# Reviewing a minibinder against cytochrome-type L-lactate dehydrogenase

## The target and its site

The target is a cytochrome-type L-lactate dehydrogenase from Pseudomonadota, possibly a single domain of it. Enzymes of this family use a flavin cofactor to oxidize lactate to pyruvate.

Target: MDRGGARRLSRAATVDDYRQLARKRLPSFLFHYVDGAAGDERTARANLSDLANVELRQRTMINVGSVSTETTVLGQAMKMPVGLGPVGLAGLMARRGEVQAFAAAREAGIPFCLSTLGVCSLEEVSEAAGEAPWFQLYHFRDKHVMAELLSRTREAGVRVLVLTVDVPVSGIRHRDRRHGLTGTIWDHAPQVLSRPRWCWDVAMNGRPLVFGSIARSVPSATKLGDFWGWLSRNFDPTLDLEAVAAVCESWQGPVIVKGIMSRHDARKALDAGASGIVVSNHGGRQLDGVSSSITVLQNIVSEVDGKVPVLFDGGIRSGLDVVRALTVGADMCLLGRAWTFALAAGGKAGLSQFLTDLQAQIANAMALTGAVRVGDLKIAPP

The binder is a 66-residue minibinder with three helices.

Starting binder: FFDLLGSDDSDDRPADLRELYDRYKRRKRRGRGRSELKDAVLRGFVQNPEALEEIAEMYDEADFVW

Predicted starting complex, target first:
Amino acid sequence: MDRGGARRLSRAATVDDYRQLARKRLPSFLFHYVDGAAGDERTARANLSDLANVELRQRTMINVGSVSTETTVLGQAMKMPVGLGPVGLAGLMARRGEVQAFAAAREAGIPFCLSTLGVCSLEEVSEAAGEAPWFQLYHFRDKHVMAELLSRTREAGVRVLVLTVDVPVSGIRHRDRRHGLTGTIWDHAPQVLSRPRWCWDVAMNGRPLVFGSIARSVPSATKLGDFWGWLSRNFDPTLDLEAVAAVCESWQGPVIVKGIMSRHDARKALDAGASGIVVSNHGGRQLDGVSSSITVLQNIVSEVDGKVPVLFDGGIRSGLDVVRALTVGADMCLLGRAWTFALAAGGKAGLSQFLTDLQAQIANAMALTGAVRVGDLKIAPP
Amino acid sequence: FFDLLGSDDSDDRPADLRELYDRYKRRKRRGRGRSELKDAVLRGFVQNPEALEEIAEMYDEADFVW
Repeated sequence: MDRGGARRLSRAATVDDYRQLARKRLPSFLFHYVDGAAGDERTARANLSDLANVELRQRTMINVGSVSTETTVLGQAMKMPVGLGPVGLAGLMARRGEVQAFAAAREAGIPFCLSTLGVCSLEEVSEAAGEAPWFQLYHFRDKHVMAELLSRTREAGVRVLVLTVDVPVSGIRHRDRRHGLTGTIWDHAPQVLSRPRWCWDVAMNGRPLVFGSIARSVPSATKLGDFWGWLSRNFDPTLDLEAVAAVCESWQGPVIVKGIMSRHDARKALDAGASGIVVSNHGGRQLDGVSSSITVLQNIVSEVDGKVPVLFDGGIRSGLDVVRALTVGADMCLLGRAWTFALAAGGKAGLSQFLTDLQAQIANAMALTGAVRVGDLKIAPP
Repeated sequence: FFDLLGSDDSDDRPADLRELYDRYKRRKRRGRGRSELKDAVLRGFVQNPEALEEIAEMYDEADFVW
């Protein structure tokens, strides 16, 4: 990164600042892949607006001289109640982006969850770090691929498995159709060649561009484009409670079930043996028209009743938003678009800066609400 | 790079990546600045045109999720 680029990055204060830098760094189709959502994007917008409307209670005359953002979830100590949620194709956002993201997360003392659809394989990410990340699993129809993935995640030393249950089919994303790469190379060359840093860092020097964790299970696929047919056939619309229970039983560690938007589904996940859940509508990227994740969070927290951790995603853009979600009852938040934009804007350095600022924002909001420990953020009875 | 591709009319488009690079080099002769990064990127794609084709194929017809 040149001196001018380093100064622009250092001035990024909000996620939208990183988003605007990412827009300049990424080809248009990739920017809109990250930024876009399902349908008319109503649920994605509601995630942002409804979360911003959660009112915090200012409290004063409390000694907040020693605020700690530290917490423990599933026996893992972390420096703030935040993790990097699973994001597909992060290796298209920056050179070996999943490797860089885990490095930034480890530096910040928080978990990173590698997606099944990462560019970098679980093995590459684990070897580069010297330890395994959390791993997000899609349930595929092919039982041989499923068994192989589970075996490899165990061998890599993955402790926490995150099972995504809200993709029986892919969501319909109009923005991806509008901005996707269709037609000849010359129809799309302007958006790609106008991003020479991305071409150098990712297209040329960030190879191979595959789904690294499933590439050996689809040996006929040597590039990302070769995987789409296989993925279309192998996402499993028959995923039911028995299948979830089978994953929980066969995994010798905690399983977090991700994509819970109702009390009933939370109860089902607990009954199946989940060690945690993520309240999530997948960033509004699946069904457009469902409630924002924040508006269902409290009911789900009540149903879980402290039996397992409740994680939350959907619209987190600041330390205030983290505190908002925790005040409503989440035990920690997962980030999606926020860390993806920071990674696209400046790689590991951009993501590390964002995470440093995020921790400071959380501490600031805790002090101004009278919380000295993360546990103090729980909503008091009216 | 946008003006190197010609007008919206497809008849103005370069025939291949080598022609695009030649158009870029002609701009250098006219005295306009040429970044070392842009030159390296164009040379890289001329030497490995499959890399650009792989990018064009990434979103063909397939849906994918976070």

Every structure and binding outcome below comes from a structure prediction model; none has been measured.

The site centers on a target helical stretch from Ile185 to Trp200, rich in nonpolar and aromatic side chains. Phe29 and Tyr33 lie alongside, Trp228 adds another aromatic surface, and Arg207 and Lys223 supply positive charge. The binder's helix 2 faces Pro196, Cys199 and Trp200, helix 3 runs past Phe29 and Lys223, and the C-terminal loop ends among target loops. Each mutant below is compared with the baseline, the best design so far.

## Ala40 to Arg, Ala56 to Leu, Val65 to Ile

In helix 2, binder Ala40 packs against target Trp200. In helix 3, Ala56 only grazes Leu181. Val65, in the C-terminal loop, packs against Tyr138, Val167 and Phe235.

Against the starting design, these substitutions are predicted to leave a better binder, and the mutant becomes the baseline. Arg40 stays on Trp200, while Leu56 now reaches Ile185, His188 and Ala189. Ile65 trades its packing for a backbone hydrogen bond to Arg173. The larger nonpolar side chain at 56 probably helps, though the three changes are not separated.

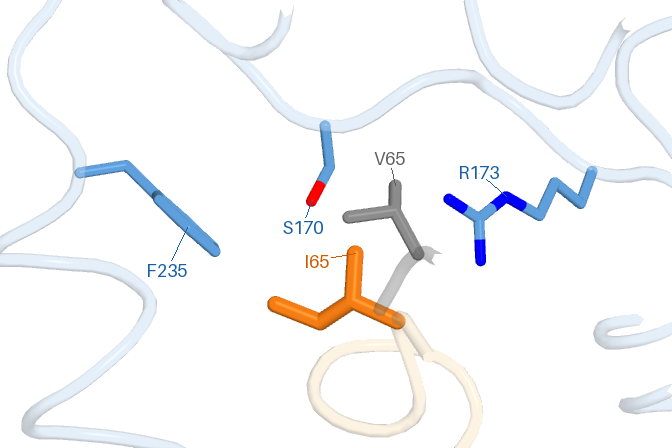
Val65 to Ile in the binder, with target residues Ser170, Arg173 and Phe235; the old side chain is gray, the new one orange and the target blue. The close-ups each come from a single predicted structure, whose polar contacts are dashed; the discussion ignores those that don't recur across predictions.

## Leu20 to Val, Phe45 to Met, Tyr59 to Phe

Leu20 in helix 1 packs on target Trp186. Phe45 in helix 2 fills a pocket formed by Leu193, Cys199, Ala203 and Met204. Tyr59 in helix 3 packs on Phe29, Gly180, Leu181 and Gln191, and hydrogen-bonds to Gln191.

Checked in silico, this mutant looks like a large downgrade, so the baseline stays. The model finds no placement it trusts, leaving no new contacts to read. Phenylalanine cannot replace the tyrosine's hydrogen bond, which may contribute, but any of the three could be responsible.

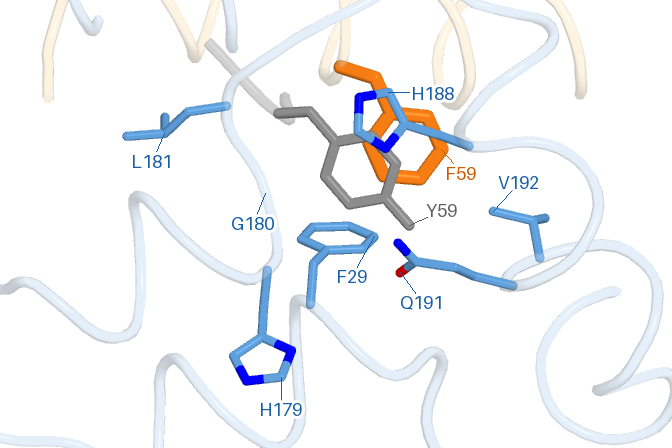
Tyr59 to Phe in the binder, near target residues Phe29, Gly180, Leu181 and Gln191.

## Arg40 to Tyr, Val41 to Ala, Leu56 to Phe

Arg40 lies on target Trp200. Its neighbor Val41 packs on Pro196, Cys199, Trp200 and Met204, and Leu56 covers Ile185, His188 and Ala189.

The triple mutant is predicted to be a far weaker binder than the baseline, which is retained. Again the predicted pose is not reliable. Alanine offers less nonpolar surface than valine at 41, a plausible but unisolated cause.

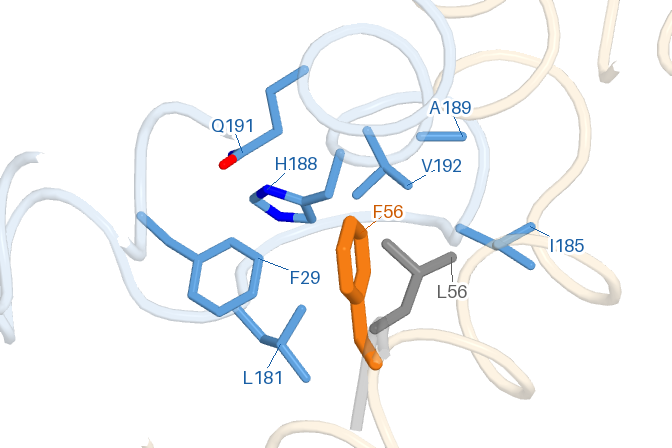
Leu56 to Phe in the binder, laid onto the earlier pose, with target residues Ile185, His188 and Ala189.

## Arg40 to Leu, Leu56 to Asn, Trp66 to Glu

Arg40 and Leu56 hold the same contacts as before. At the C-terminus, Trp66 packs on target Tyr33 and makes a backbone hydrogen bond to Arg285.

Together, these substitutions are predicted to weaken binding to the target severely, and the baseline is unchanged. The model does not settle on an interface. Polar asparagine is probably a poor match for the nonpolar surface of Ile185 and Ala189, but the mutant does not test it alone.

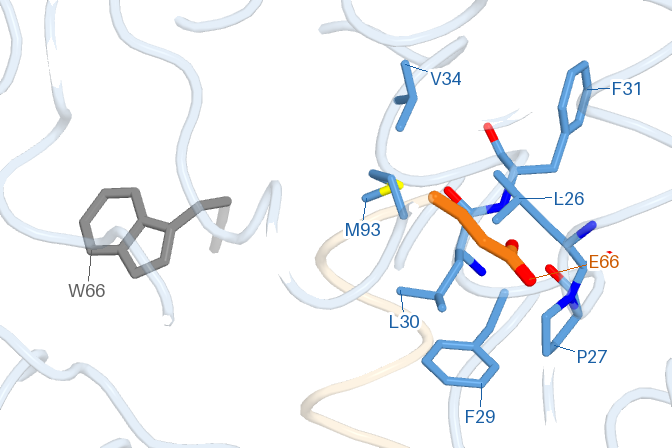
Trp66 to Glu in the binder, laid onto the earlier pose, with nearby target residues including Phe29, Phe31 and Val34.

## Arg40 to Phe, Glu54 to Trp, Trp66 to Leu

Arg40 still covers target Trp200. Glu54 in helix 3 forms a salt bridge with Arg207 and packs on Lys223. Trp66 keeps its contact with Tyr33 and its backbone bond to Arg285.

In this mutant, predicted recognition of the target is much poorer than in the baseline, which carries on. No dependable pose emerges. Leucine has no aromatic ring to set against Tyr33, which may matter, though three changes arrive at once.

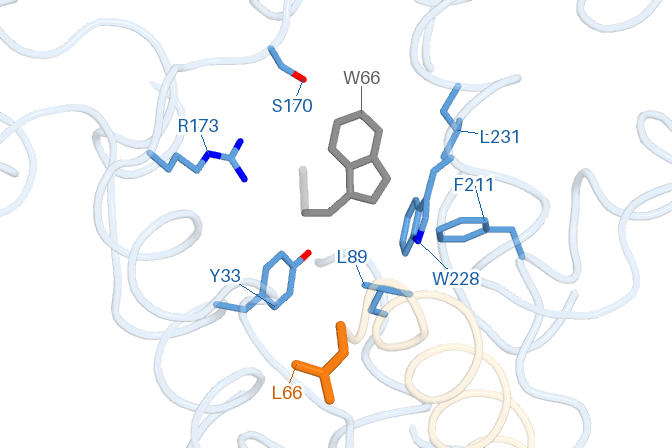
Trp66 to Leu in the binder, laid onto the earlier pose, with target residues Tyr33, Leu89, Phe211 and Trp228.

## Arg13 to Pro, Glu61 to Tyr, Ala62 to Ile

Arg13, in the loop before helix 1, packs on target Trp186 and forms a salt bridge with Asp187. Glu61 in helix 3 pairs with Arg177. Ala62 has no steady contact.

Against the baseline, the combination is predicted to leave a better binder, and it is carried forward. Pro13 keeps Trp186 without the salt bridge. Tyr61 packs on Leu224, Gly225 and Trp228 and hydrogen-bonds to the backbone of Gly225, while Ile62 reaches Tyr33. The added aromatic and nonpolar surface may outweigh two lost charge pairs.

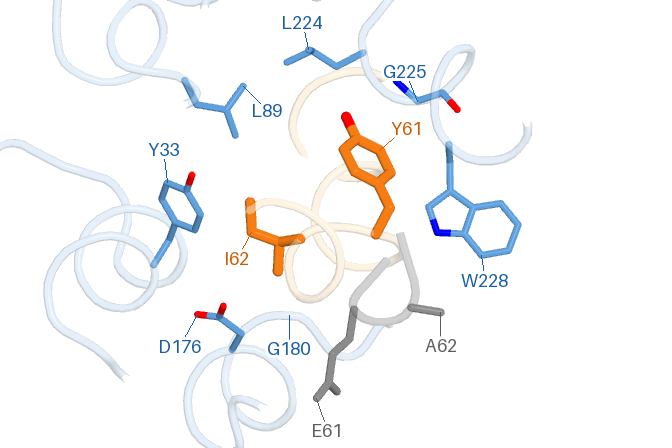
Glu61 to Tyr and Ala62 to Ile in the binder, with target residues Tyr33, Leu224, Gly225 and Trp228.

## Phe2 to Gln, Ile55 to Leu, Ile65 to Tyr

Phe2, near the N-terminus, packs on target Pro190. Ile55 in helix 3 packs on Phe29, Val192, Trp198 and Ala203. Ile65 touches Leu89 and Phe211 and makes a backbone hydrogen bond to Arg173.

Checked in silico, this mutant looks like a wash, and the baseline stays. Gln2 merely brushes Pro190, and Leu55 keeps only Trp198 and Ala203. Tyr65 adds Trp228 and Leu231, plus side-chain hydrogen bonds to the backbone of Leu224 and Trp228. Its gains may offset losses elsewhere.

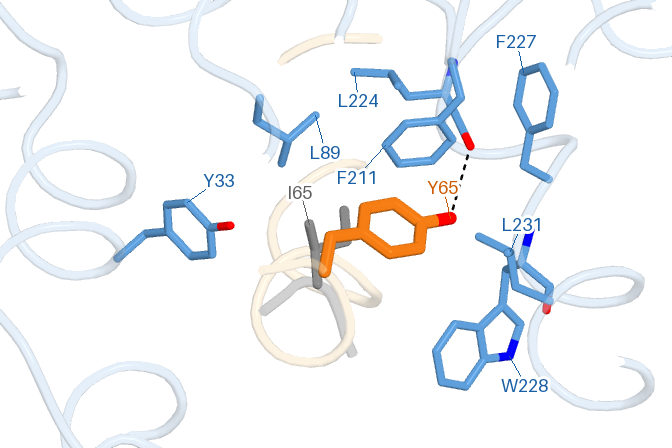
Ile65 to Tyr in the binder, with target residues Leu89, Phe211, Trp228 and Leu231.

## Phe2 to Tyr, Leu17 to Val

Phe2 packs on target Pro190, and Leu17 in helix 1 packs on Trp186.

The double mutant is predicted to be a stronger binder than the baseline and replaces it. Tyr2 keeps Pro190, while Val17 now has only marginal contact with Trp186. Elsewhere, Tyr59 gains hydrogen bonds to the backbone of Asp176 and Arg178. The contacts at the two changed positions do not explain the improvement.

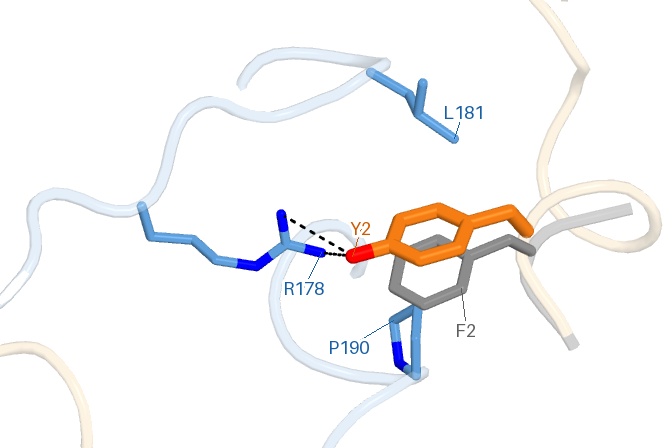
Phe2 to Tyr in the binder, with target residues Arg178, Leu181 and Pro190.

## Lys38 to Leu, Leu42 to Met, Asp63 to Pro

Lys38 in helix 2 packs on target Pro196, and nearby Leu42 makes slight contact with Leu193. Asp63, late in helix 3, sits loosely by Ser170 and Arg173.

This set is predicted to strengthen binding to the target, so the mutant becomes the baseline. Leu38 touches Leu193 and Pro196 lightly, Met42 packs on Leu193, and Pro63 packs on Asp176. The new Tyr59 hydrogen bonds disappear. Removing a negative charge near Asp176 may help, but the effect is not isolated.

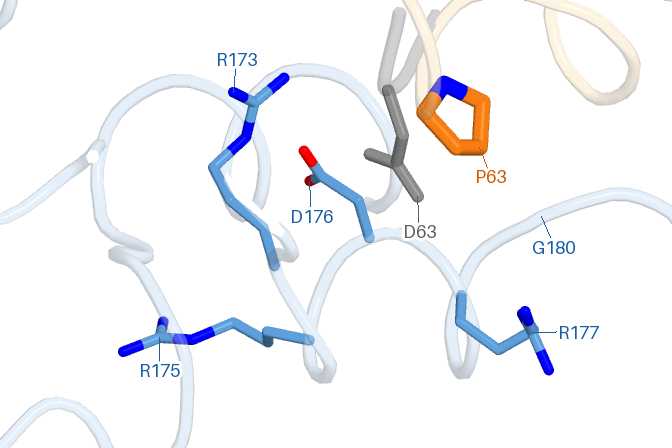
Asp63 to Pro in the binder, with target residues Arg173, Asp176 and Arg177.

## Asp16 to Lys, Leu56 to Trp, Tyr61 to Leu

Asp16 scarcely meets target Trp186. Leu56 now packs on Ile185, Trp186, His188, Ala189 and Val192. Tyr61 packs on Leu224, Gly225 and Trp228 and hydrogen-bonds to the backbone of Gly225.

In this mutant, recognition of the target is predicted to be far poorer than in the baseline, which remains. The pose cannot be trusted. Leucine at 61 cannot supply the tyrosine's side-chain hydrogen bond, one possible cause among three.

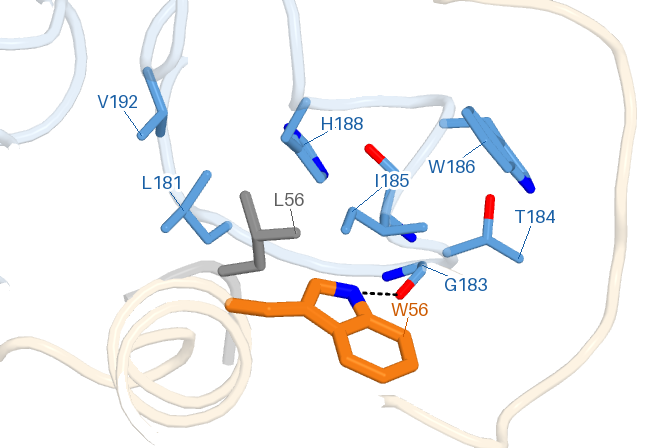
Leu56 to Trp in the binder, with target residues Ile185, Trp186, His188 and Val192.

## Gly6 to Ala, Arg34 to Ser, Phe64 to His

Gly6 and Arg34 lie in loops without steady target contact. Phe64, near the end of helix 3, packs on target Trp228.

Against the baseline, these substitutions are predicted to leave a better binder, and they are kept. His64 holds Trp228, the two loop residues still touch nothing steadily, and Ile65 loses Leu89. The contacts give no clear reason for the gain.

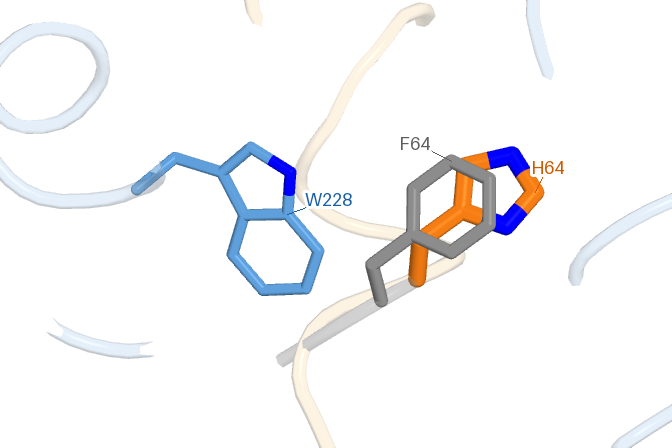
Phe64 to His in the binder, beside target residue Trp228.

## Tyr2 to Arg, Glu54 to Gln, Tyr59 to His

Tyr2 packs on target Pro190 and Gln191. Glu54 pairs with Arg207 and packs on Lys223. Tyr59 packs on Phe29, Gly180, Leu181, His188 and Val192, with a backbone-to-backbone hydrogen bond to Leu181.

Checked in silico, the mutant looks like a large downgrade, and the baseline holds. Arg2 barely meets Pro190. Gln54 keeps Lys223 and hydrogen-bonds to the backbone of Leu209, but loses the salt bridge. His59 keeps Phe29 and His188 and hydrogen-bonds to His188 and Gln191. Its smaller side chain probably covers less nonpolar surface, though the blame is shared.

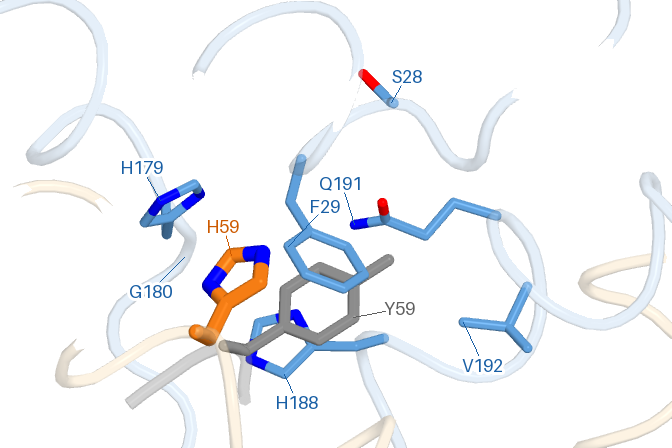
Tyr59 to His in the binder, with target residues Phe29, Gly180, His188 and Gln191.

## Tyr59 to Asn, Tyr61 to His

Tyr59 holds the contacts just described. Tyr61 packs on target Leu224 and Gly225 and hydrogen-bonds to the backbone of Gly225.

This double mutant is predicted to be a weaker binder than the baseline, which stays in place. Asn59 retains only Phe29 and His188, and His61 packs on Trp228 alone. Replacing two large aromatic side chains with smaller, more polar ones likely costs contact, but the pair cannot be split.

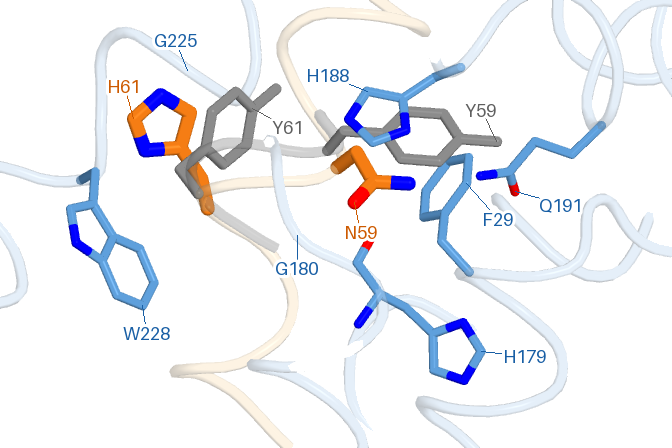
Tyr59 to Asn and Tyr61 to His in the binder, with target residues Phe29, His188, Gly225 and Trp228.

## Ile55 to Met, Leu56 to Met, Glu57 to Gln

Ile55 packs on target Val192, Trp198 and Ala203, and Leu56 covers the surface from Ile185 to Val192. Glu57 forms a salt bridge with Lys223.

These substitutions are predicted to weaken binding greatly, so the baseline is unchanged. The model offers no reliable interface. Uncharged glutamine cannot keep the salt bridge to Lys223, a plausible contributor alongside the two methionines.

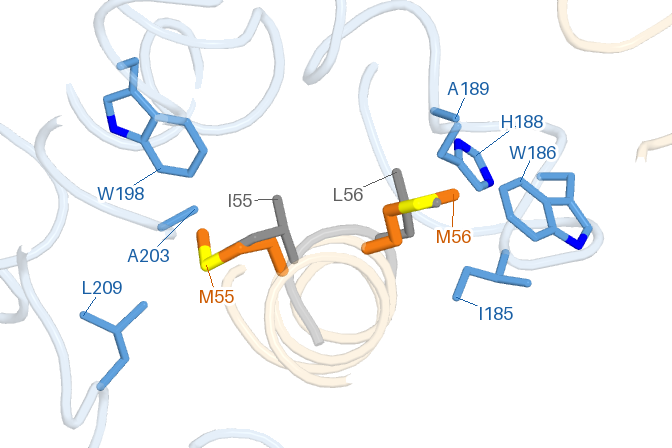
Ile55 to Met and Leu56 to Met in the binder, with target residues Ile185, Ala189, Trp198 and Ala203.

## Asp12 to Lys, Ala15 to Ser, Glu54 to Thr, Asp60 to Val

Asp12 has no steady contact. Ala15 makes a backbone hydrogen bond to target Trp186. Glu54 pairs with Arg207 and packs on Lys223, and Asp60 in helix 3 packs on Leu181.

In this mutant, predicted recognition of the target is improved over the baseline, and the changes are adopted. Ser15 keeps its backbone bond, Thr54 packs on Leu209 and Lys223, and Val60 stays on Leu181. Asn48 gains Met204 and Arg207. Nonpolar valine probably suits Leu181 better than charged aspartate, though four changes share the result.

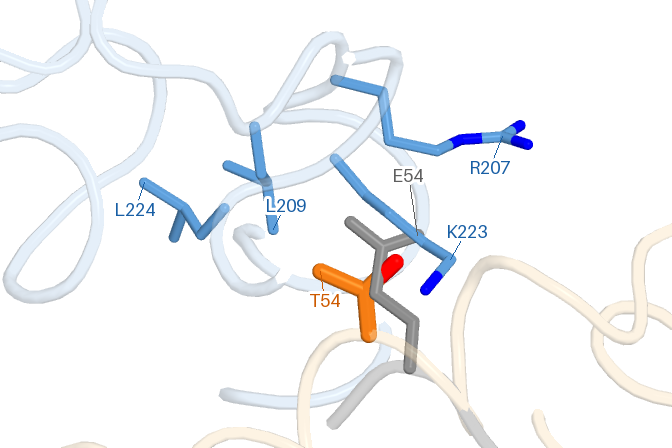
Glu54 to Thr in the binder, with target residues Arg207, Leu209 and Lys223.

## The overall best design

This last mutant is the best overall, and is predicted to bind far better than the starting design.

Final binder: FYDLLASDDSDKPPSDVRELYDRYKRRKRRGRGSSELLDRVMRGFVQNPEALETILEMYVYIPHIW

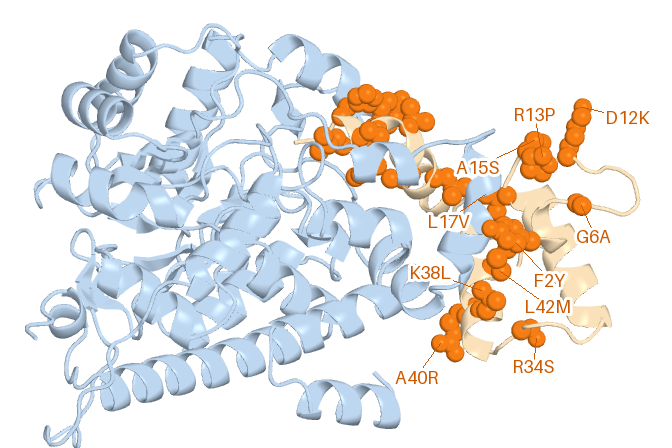
The whole final complex, with the target pale blue, the binder pale orange and the side chains that differ from the start shown as orange spheres.

## What this target wants from a binder

The predictions favor a nonpolar core in helices 2 and 3. Phe45 sits among target Leu193, Cys199, Ala203 and Met204, while Ile55 and Leu56 cover the stretch from Ile185 to Ala203. Position 56 favors leucine: phenylalanine, asparagine, tryptophan and methionine all appear in losing mutants, though never alone. At 55, leucine appears in a neutral mutant and methionine in a losing one.

Tyrosine is the safest choice at 59, beside Phe29 and Leu181, and at 61, beside Gly225 and Trp228. Every replacement tried at either position accompanies a loss, but always with other changes. Trp66 also merits keeping, since glutamate and leucine both occur in failed combinations. Arg40, on Trp200, is likewise best left alone until tested singly.

Charge matters selectively. Glu57 is worth preserving opposite Lys223, while position 54 can give up its salt bridge, as threonine there belongs to the best design. Near Asp176 and Leu181, the predictions favor Pro63 and Val60 over aspartates. Above all, avoid changing several core contacts at once; single substitutions at 40, 56, 59 and 66 would best resolve the remaining doubt.